Designing a Minibinder for a Flavobacterium Lipocalin-like Protein

A methionine sits on a strand of the target with an aspartate right beside it, offering a binder a greasy surface and a negative charge together. The site also holds other methionines, a tyrosine and further acidic side chains. The target is a lipocalin-like domain-containing protein from Flavobacterium.

Target sequence: MKKINILFVSALTLGLSFASCNNDDNGGSSSSTPSLEGKWIIAKQGMVMDGQESLTNHQNECSTKKDFMELKSGGIIKDVYYPEDCTADITNGSWSKNGNNVTISFEGEDPFTAQIVTLNETNLKVKFIDAETQMTLVAVFNRG

Starting sequence of the 77-residue helical minibinder: SIKEELIEKFEQALEVVKAEKEGKMSKEEATKKMVELIRQIFELDPAALFAPVKGRKTFLEQSEFMAEIRLKALRSQ

All structures and effects here come from computed predictions and their comparison, not from measurement. Each round edits the parent sequence, meaning the best design so far.

Problem: What happens with glutamine in place of Phe59, on the binder's third helix?

Solution: The edit is predicted to be harmful. Phenylalanine rests against the target's Thr133 and Met135, whereas glutamine meets target Asn5 and the binder shifts. A polar amide probably covers the methionine patch less well than a ring does. Phe59 stays.

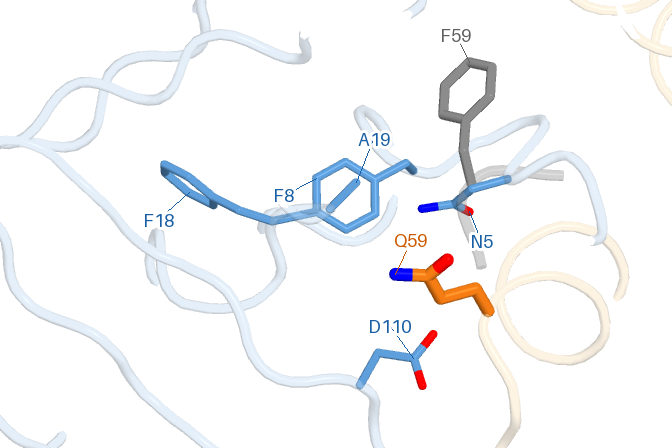
Glutamine (orange) in place of Phe59 (gray), with target residues including Asn5 and Phe8 (blue) and the old binder overlaid on the new pose. Each close-up shows one of several predicted models, with close polar atoms joined by dashes; the text goes by what most predictions agree on, which may be fewer bonds.

Problem: How does histidine fare in place of Val53, in the loop between the binder's second and third helices?

Solution: It is predicted to be harmful and is dropped. Valine only grazes target Gln45 and Glu61, while histidine brushes the target's N-terminal segment and Glu109. The binder moves, and its Gly55 loses backbone hydrogen bonds to target Glu61 and Tyr81. A residue with little contact may still position its neighbors.

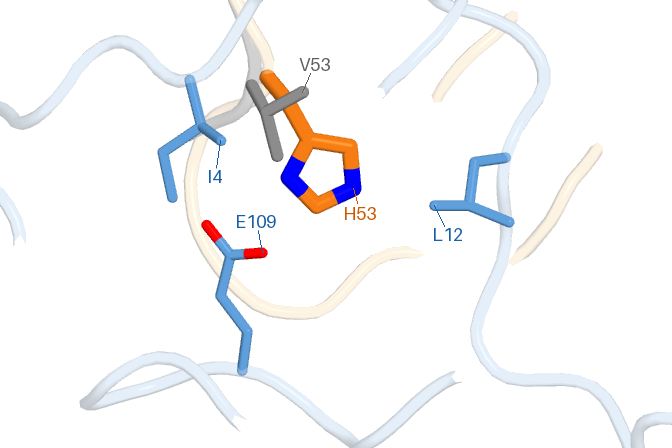
Histidine in place of Val53, overlaid in the new pose, with target Ile4, Leu12 and Glu109.

Problem: What follows from alanine in place of Val35, on the binder's second helix?

Solution: This is predicted to be very harmful, so valine stays. Valine lies against target Thr133 and Met135, but alanine reaches only Thr133. The binder shifts and loses its salt bridges to target Glu132 and Asp50. Valine's branched side chain seems to help seat the whole helix.

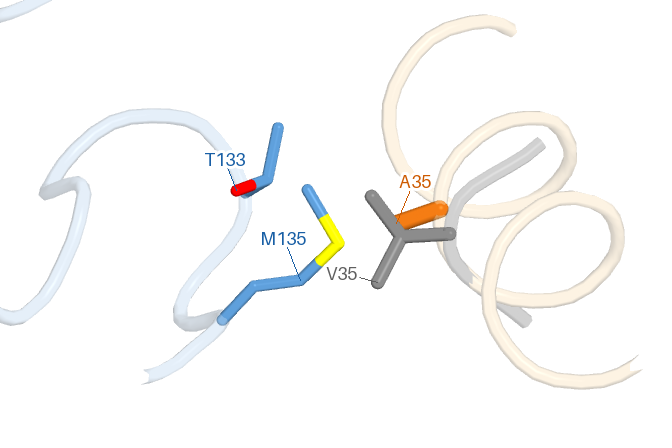
Alanine in place of Val35, with target Thr133 and Met135.

Problem: Suppose the binder takes leucine in place of Lys57 in the loop, with glutamine in place of Phe59 and leucine in place of Met66 on the third helix. What then?

Solution: The set is predicted to be harmful and is discarded. The binder docks differently. Its positions 57 and 66, previously without a stable partner, now lie near target Glu109 and against target Phe8 respectively, while position 59 leaves target Thr133 and Met135. Losing Phe59 is unfavorable alone and plausibly contributes here.

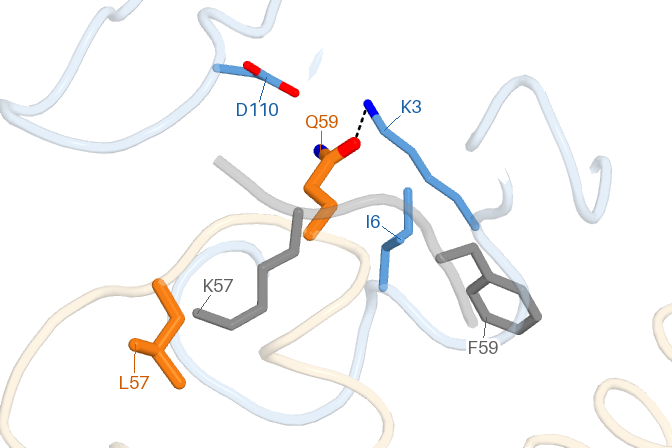
Glutamine in place of Phe59 and leucine in place of Lys57, overlaid in the new pose, with target Lys3, Ile6 and Asp110.

Problem: What about aspartate in place of Val53 in the binder's loop?

Solution: Aspartate is predicted to be harmful. It settles against target Lys2 in a different binding arrangement. Valine lies near target Glu61, where another negative charge may be unwelcome, but the histidine result suggests a broader preference for a compact, nonpolar side chain. Valine remains.

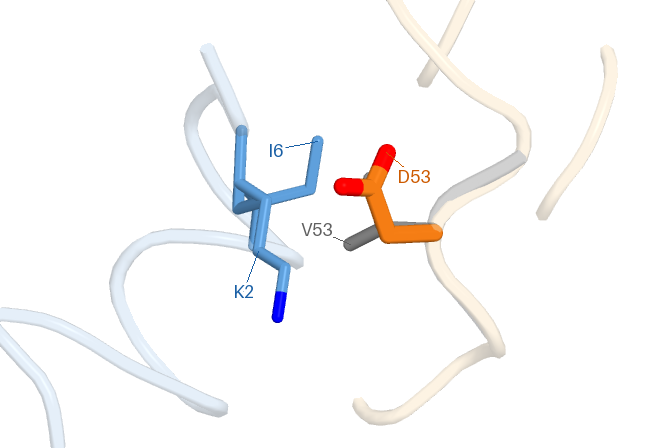
Aspartate in place of Val53, overlaid in the new pose, with target Lys2 and Ile6.

Problem: How does the binder's loop respond to glutamine in place of Ala51, serine in place of Lys54 and methionine in place of Arg56?

Solution: Together they are predicted to be harmful, and none is kept. Arg56 forms salt bridges with target Asp79 and Asp89 and leans on target Tyr81. In the shifted complex, methionine merely skims target Lys3, and the glutamine and serine make only glancing contacts. Removing positive charge from beside an acidic patch is a likely cause, though no single edit can be blamed.

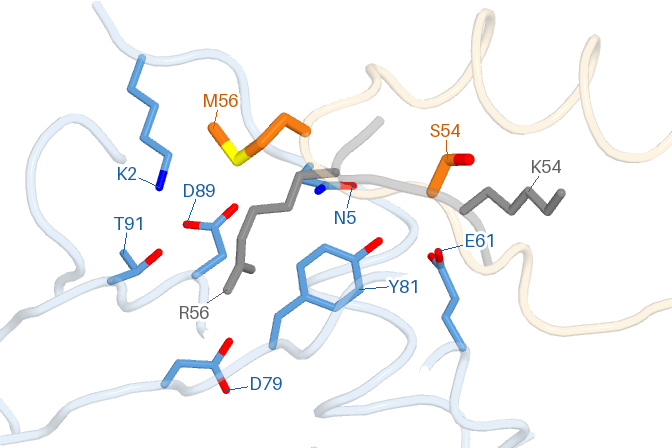
Methionine in place of Arg56 and serine in place of Lys54, with target residues including Glu61, Asp79, Tyr81 and Asp89.

Problem: Consider histidine in place of Phe42 on the binder's second helix, plus asparagine in place of Pro46 and leucine in place of Phe50 in the loop. What is the net effect?

Solution: The combination is predicted to be harmless, but with no gain the parent sequence stands. Phe42 nestles among target Met47, Met49, Gln52 and Ser54, whereas histidine keeps Met49 and hydrogen-bonds to Ser54. Binder position 46 stays marginal, and Leu50 gives up target Thr56. As the binder shifts, its Lys54 and Lys57 form salt bridges with target Asp79 and Glu61 respectively, perhaps offsetting the lost packing.

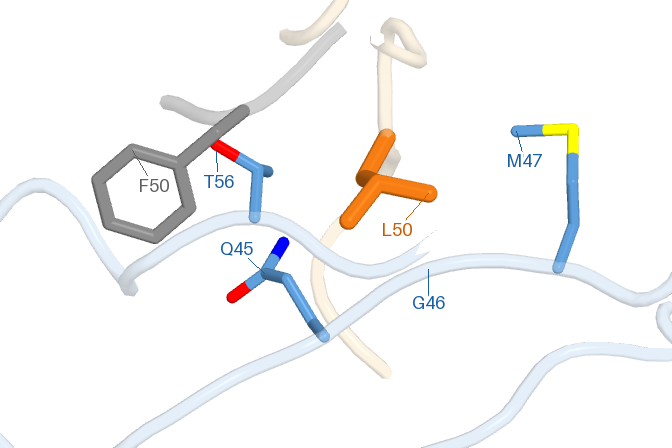
Leucine in place of Phe50, overlaid in the new pose, with target Gln45, Gly46, Met47 and Thr56.

Problem: What does leucine do in place of the binder's Phe42?

Solution: It is predicted to be harmful and is set aside. Leucine retains target Met49 and finds Leu14, but loses Met47, Gln52 and Ser54. Being hydrophobic is apparently not enough, and a broad, flat ring may span these strands better.

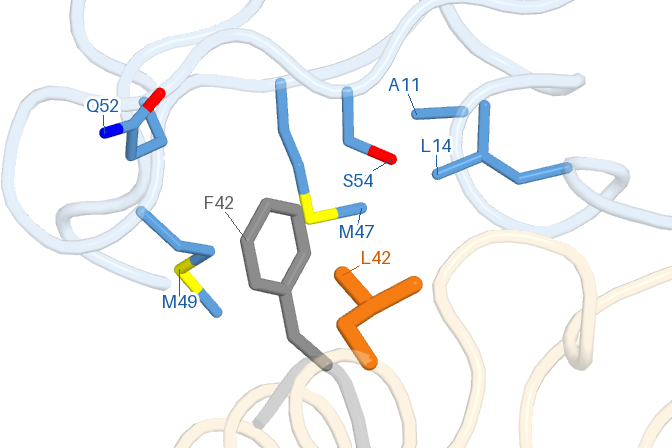
Leucine in place of Phe42, with target residues including Leu14, Met47, Met49 and Ser54.

Problem: And threonine in place of Arg56 in the binder's loop?

Solution: This edit is predicted to be harmful, so arginine stays. Threonine touches target Thr13 instead of Asp79, Asp89 and Tyr81, and binder Gly55 loses its backbone hydrogen bonds as the pose moves. Arginine's reach and charge probably hold this loop against the acidic patch.

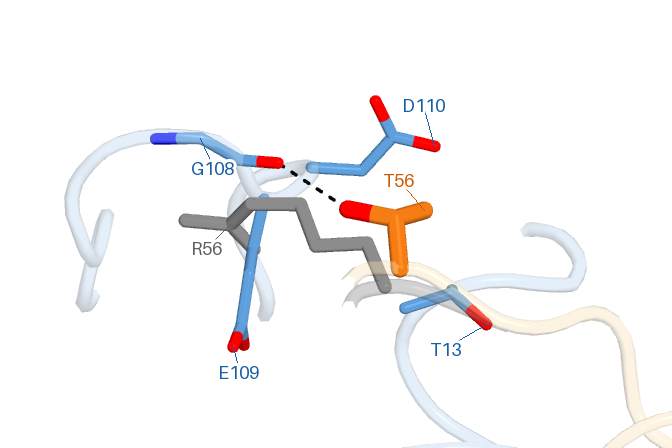
Threonine in place of Arg56, overlaid in the new pose, with target Thr13, Gly108, Glu109 and Asp110.

Problem: What comes of phenylalanine in place of Ser63, on the binder's third helix?

Solution: It is predicted to be harmful, and serine is retained. Neither side chain engages the target consistently. Elsewhere, binder Ile38 gains target Met135, while binder Phe42 loses target Gln52 and binder Gly55 loses its bond to target Tyr81. These indirect changes offer no clear explanation.

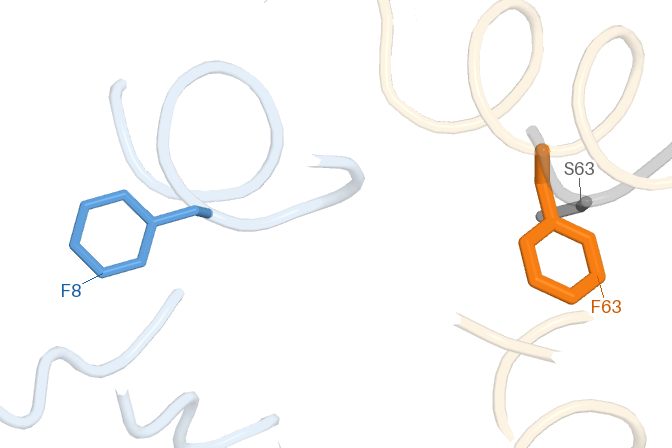
Phenylalanine in place of Ser63, with target Phe8.

Problem: Take arginine in place of Lys27 and isoleucine in place of Thr31 on the binder's second helix, with glutamine in place of Arg70 on the third. How does the design fare?

Solution: The set is predicted to be helpful, and all three edits enter the parent sequence. Arg27 preserves the salt bridge to target Glu132, Ile31 lies on target Glu132 and Thr133 as threonine does, and position 70 has no regular partner either way. Isoleucine's larger nonpolar surface or arginine's broader charged group may improve existing contacts, but the credit cannot be divided.

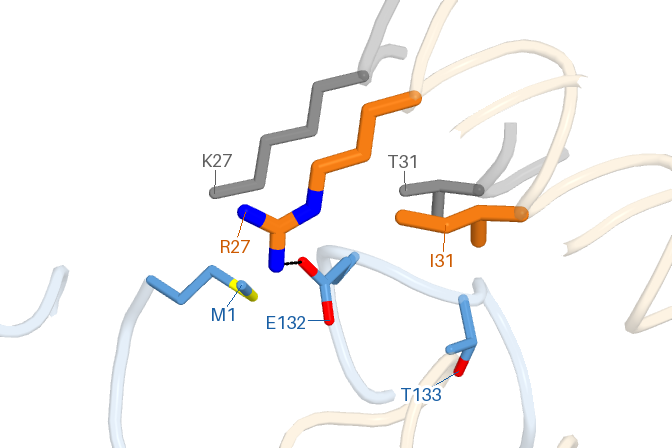
Isoleucine in place of Thr31 and arginine in place of Lys27, with target Met1, Glu132 and Thr133.

Problem: In this parent sequence, what is the effect of glycine in place of the loop's Arg56?

Solution: Glycine is predicted to be very harmful and is not adopted. Here arginine pairs with target Asp79 and presses against Ile6 and Tyr81, while glycine keeps only a faint touch on Tyr81 and the binder shifts. As with methionine and threonine, the charge is gone, and glycine may also loosen the loop.

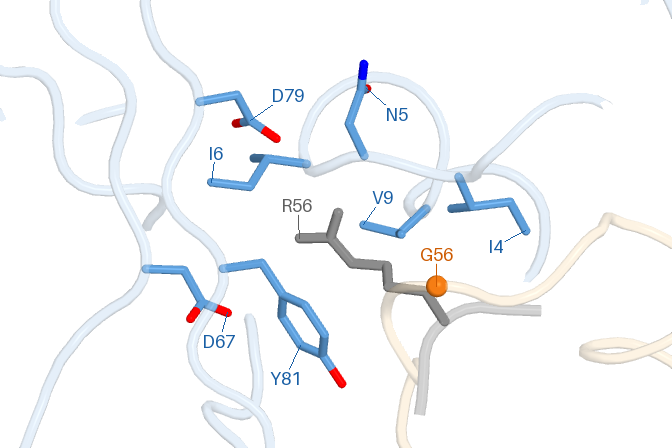
Glycine in place of Arg56, with target residues including Ile6, Asp79 and Tyr81.

Problem: Where does glutamate in place of Phe65, on the binder's third helix, leave the design?

Solution: The edit is predicted to be helpful and joins the parent sequence. Neither residue has a lasting contact with the target, and binder Phe50 and Gln62 actually lose their packing against target Leu14 and Leu12 respectively. The contacts do not explain the gain, though glutamate may suit a position exposed to water.

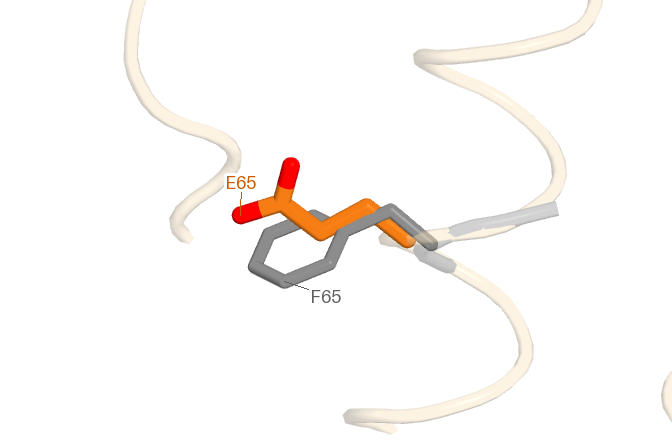
Glutamate in place of Phe65, with no target residue close enough to draw.

Problem: How about tyrosine in place of Phe42, on the binder's second helix?

Solution: Tyrosine is predicted to be harmful, so phenylalanine stays. The new side chain keeps target Met49 and hydrogen-bonds to the backbone of target Gln52, but no longer covers Met47 or Ser54. Binder Arg39 also slips off target Met49. The added bond apparently fails to repay the lost packing.

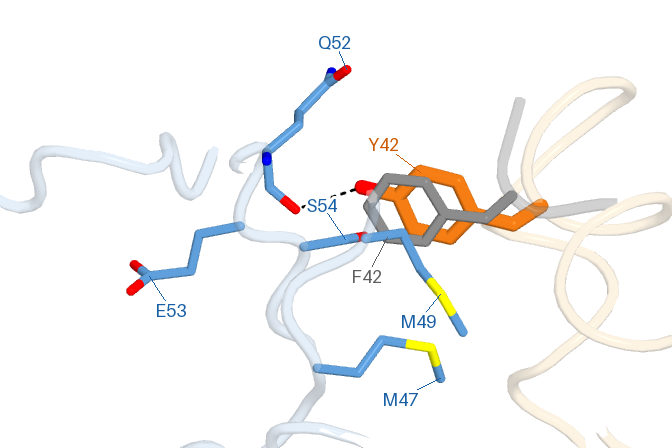
Tyrosine in place of Phe42, with target residues including Met47, Met49, Gln52 and Ser54.

Problem: What changes with arginine in place of Lys54 in the binder's loop?

Solution: The swap is predicted to be harmless, with no advantage, and lysine is kept. Although the pose shifts, either residue rests on target Glu61 and forms a salt bridge with target Glu84. Both long, positive side chains seem to serve.

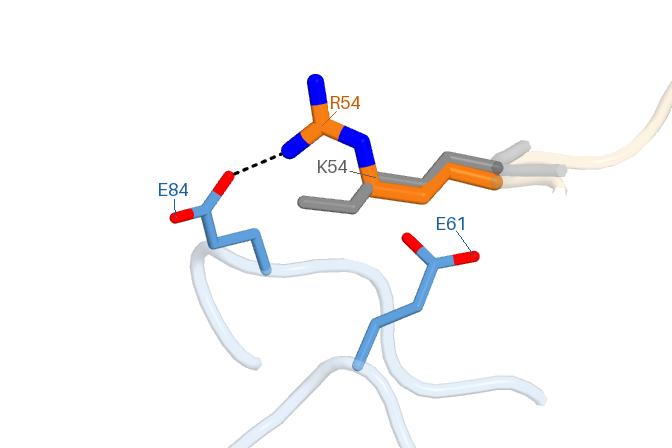
Arginine in place of Lys54, with target Glu61 and Glu84.

Problem: What results from methionine in place of Gln62, on the binder's third helix?

Solution: It is predicted to be neutral, leaving the parent sequence unchanged. Glutamine lightly brushes target Ile6, Val9 and Ser10, while methionine sits against target Asn5 in a shifted pose. Closer contact with this segment appears to add little.

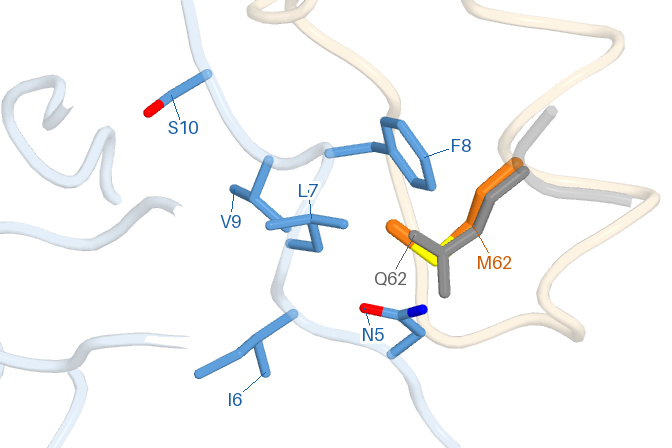
Methionine in place of Gln62, with target residues Asn5 through Ser10.

The best design overall carries arginine in place of Lys27, isoleucine in place of Thr31, glutamate in place of Phe65 and glutamine in place of Arg70. It is predicted to be far better than the start, and its interface is modelled with confidence.

Final sequence: SIKEELIEKFEQALEVVKAEKEGKMSREEAIKKMVELIRQIFELDPAALFAPVKGRKTFLEQSEEMAEIQLKALRSQ

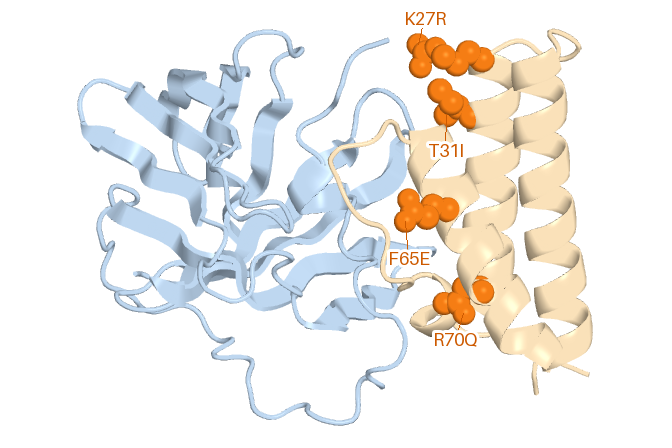
The whole final complex, with the target pale blue, the binder pale orange and side chains that differ from the start as orange spheres.

So what does this target want? Along the binder's second helix, the predictions favor nonpolar side chains with positive charges nearby. Binder Val35, joined by Phe59 from the third helix, covers target Thr133 and Met135, with binder Ile31 and Ile38 alongside. Binder Phe42 spans the strand surface around target Met47 and Met49. Binder Arg27 and Arg39 pair with target Glu132 and Asp50 respectively.

In the binder's loop, the predictions favor arginine at 56 for target Asp79, Asp89 and Tyr81, lysine or arginine at 54 for target Glu84, and a Gly55 backbone placed to bond with target Glu61 and Tyr81. Away from the contacts, they prefer glutamate to phenylalanine at binder position 65.

They disfavor shrinking the binder's Val35 or stripping away its Arg56 side chain most strongly. They also weigh against glutamine at 59, histidine or aspartate at 53, phenylalanine at 63, and leucine or tyrosine at 42, where histidine is tolerated alongside other edits but is untested alone.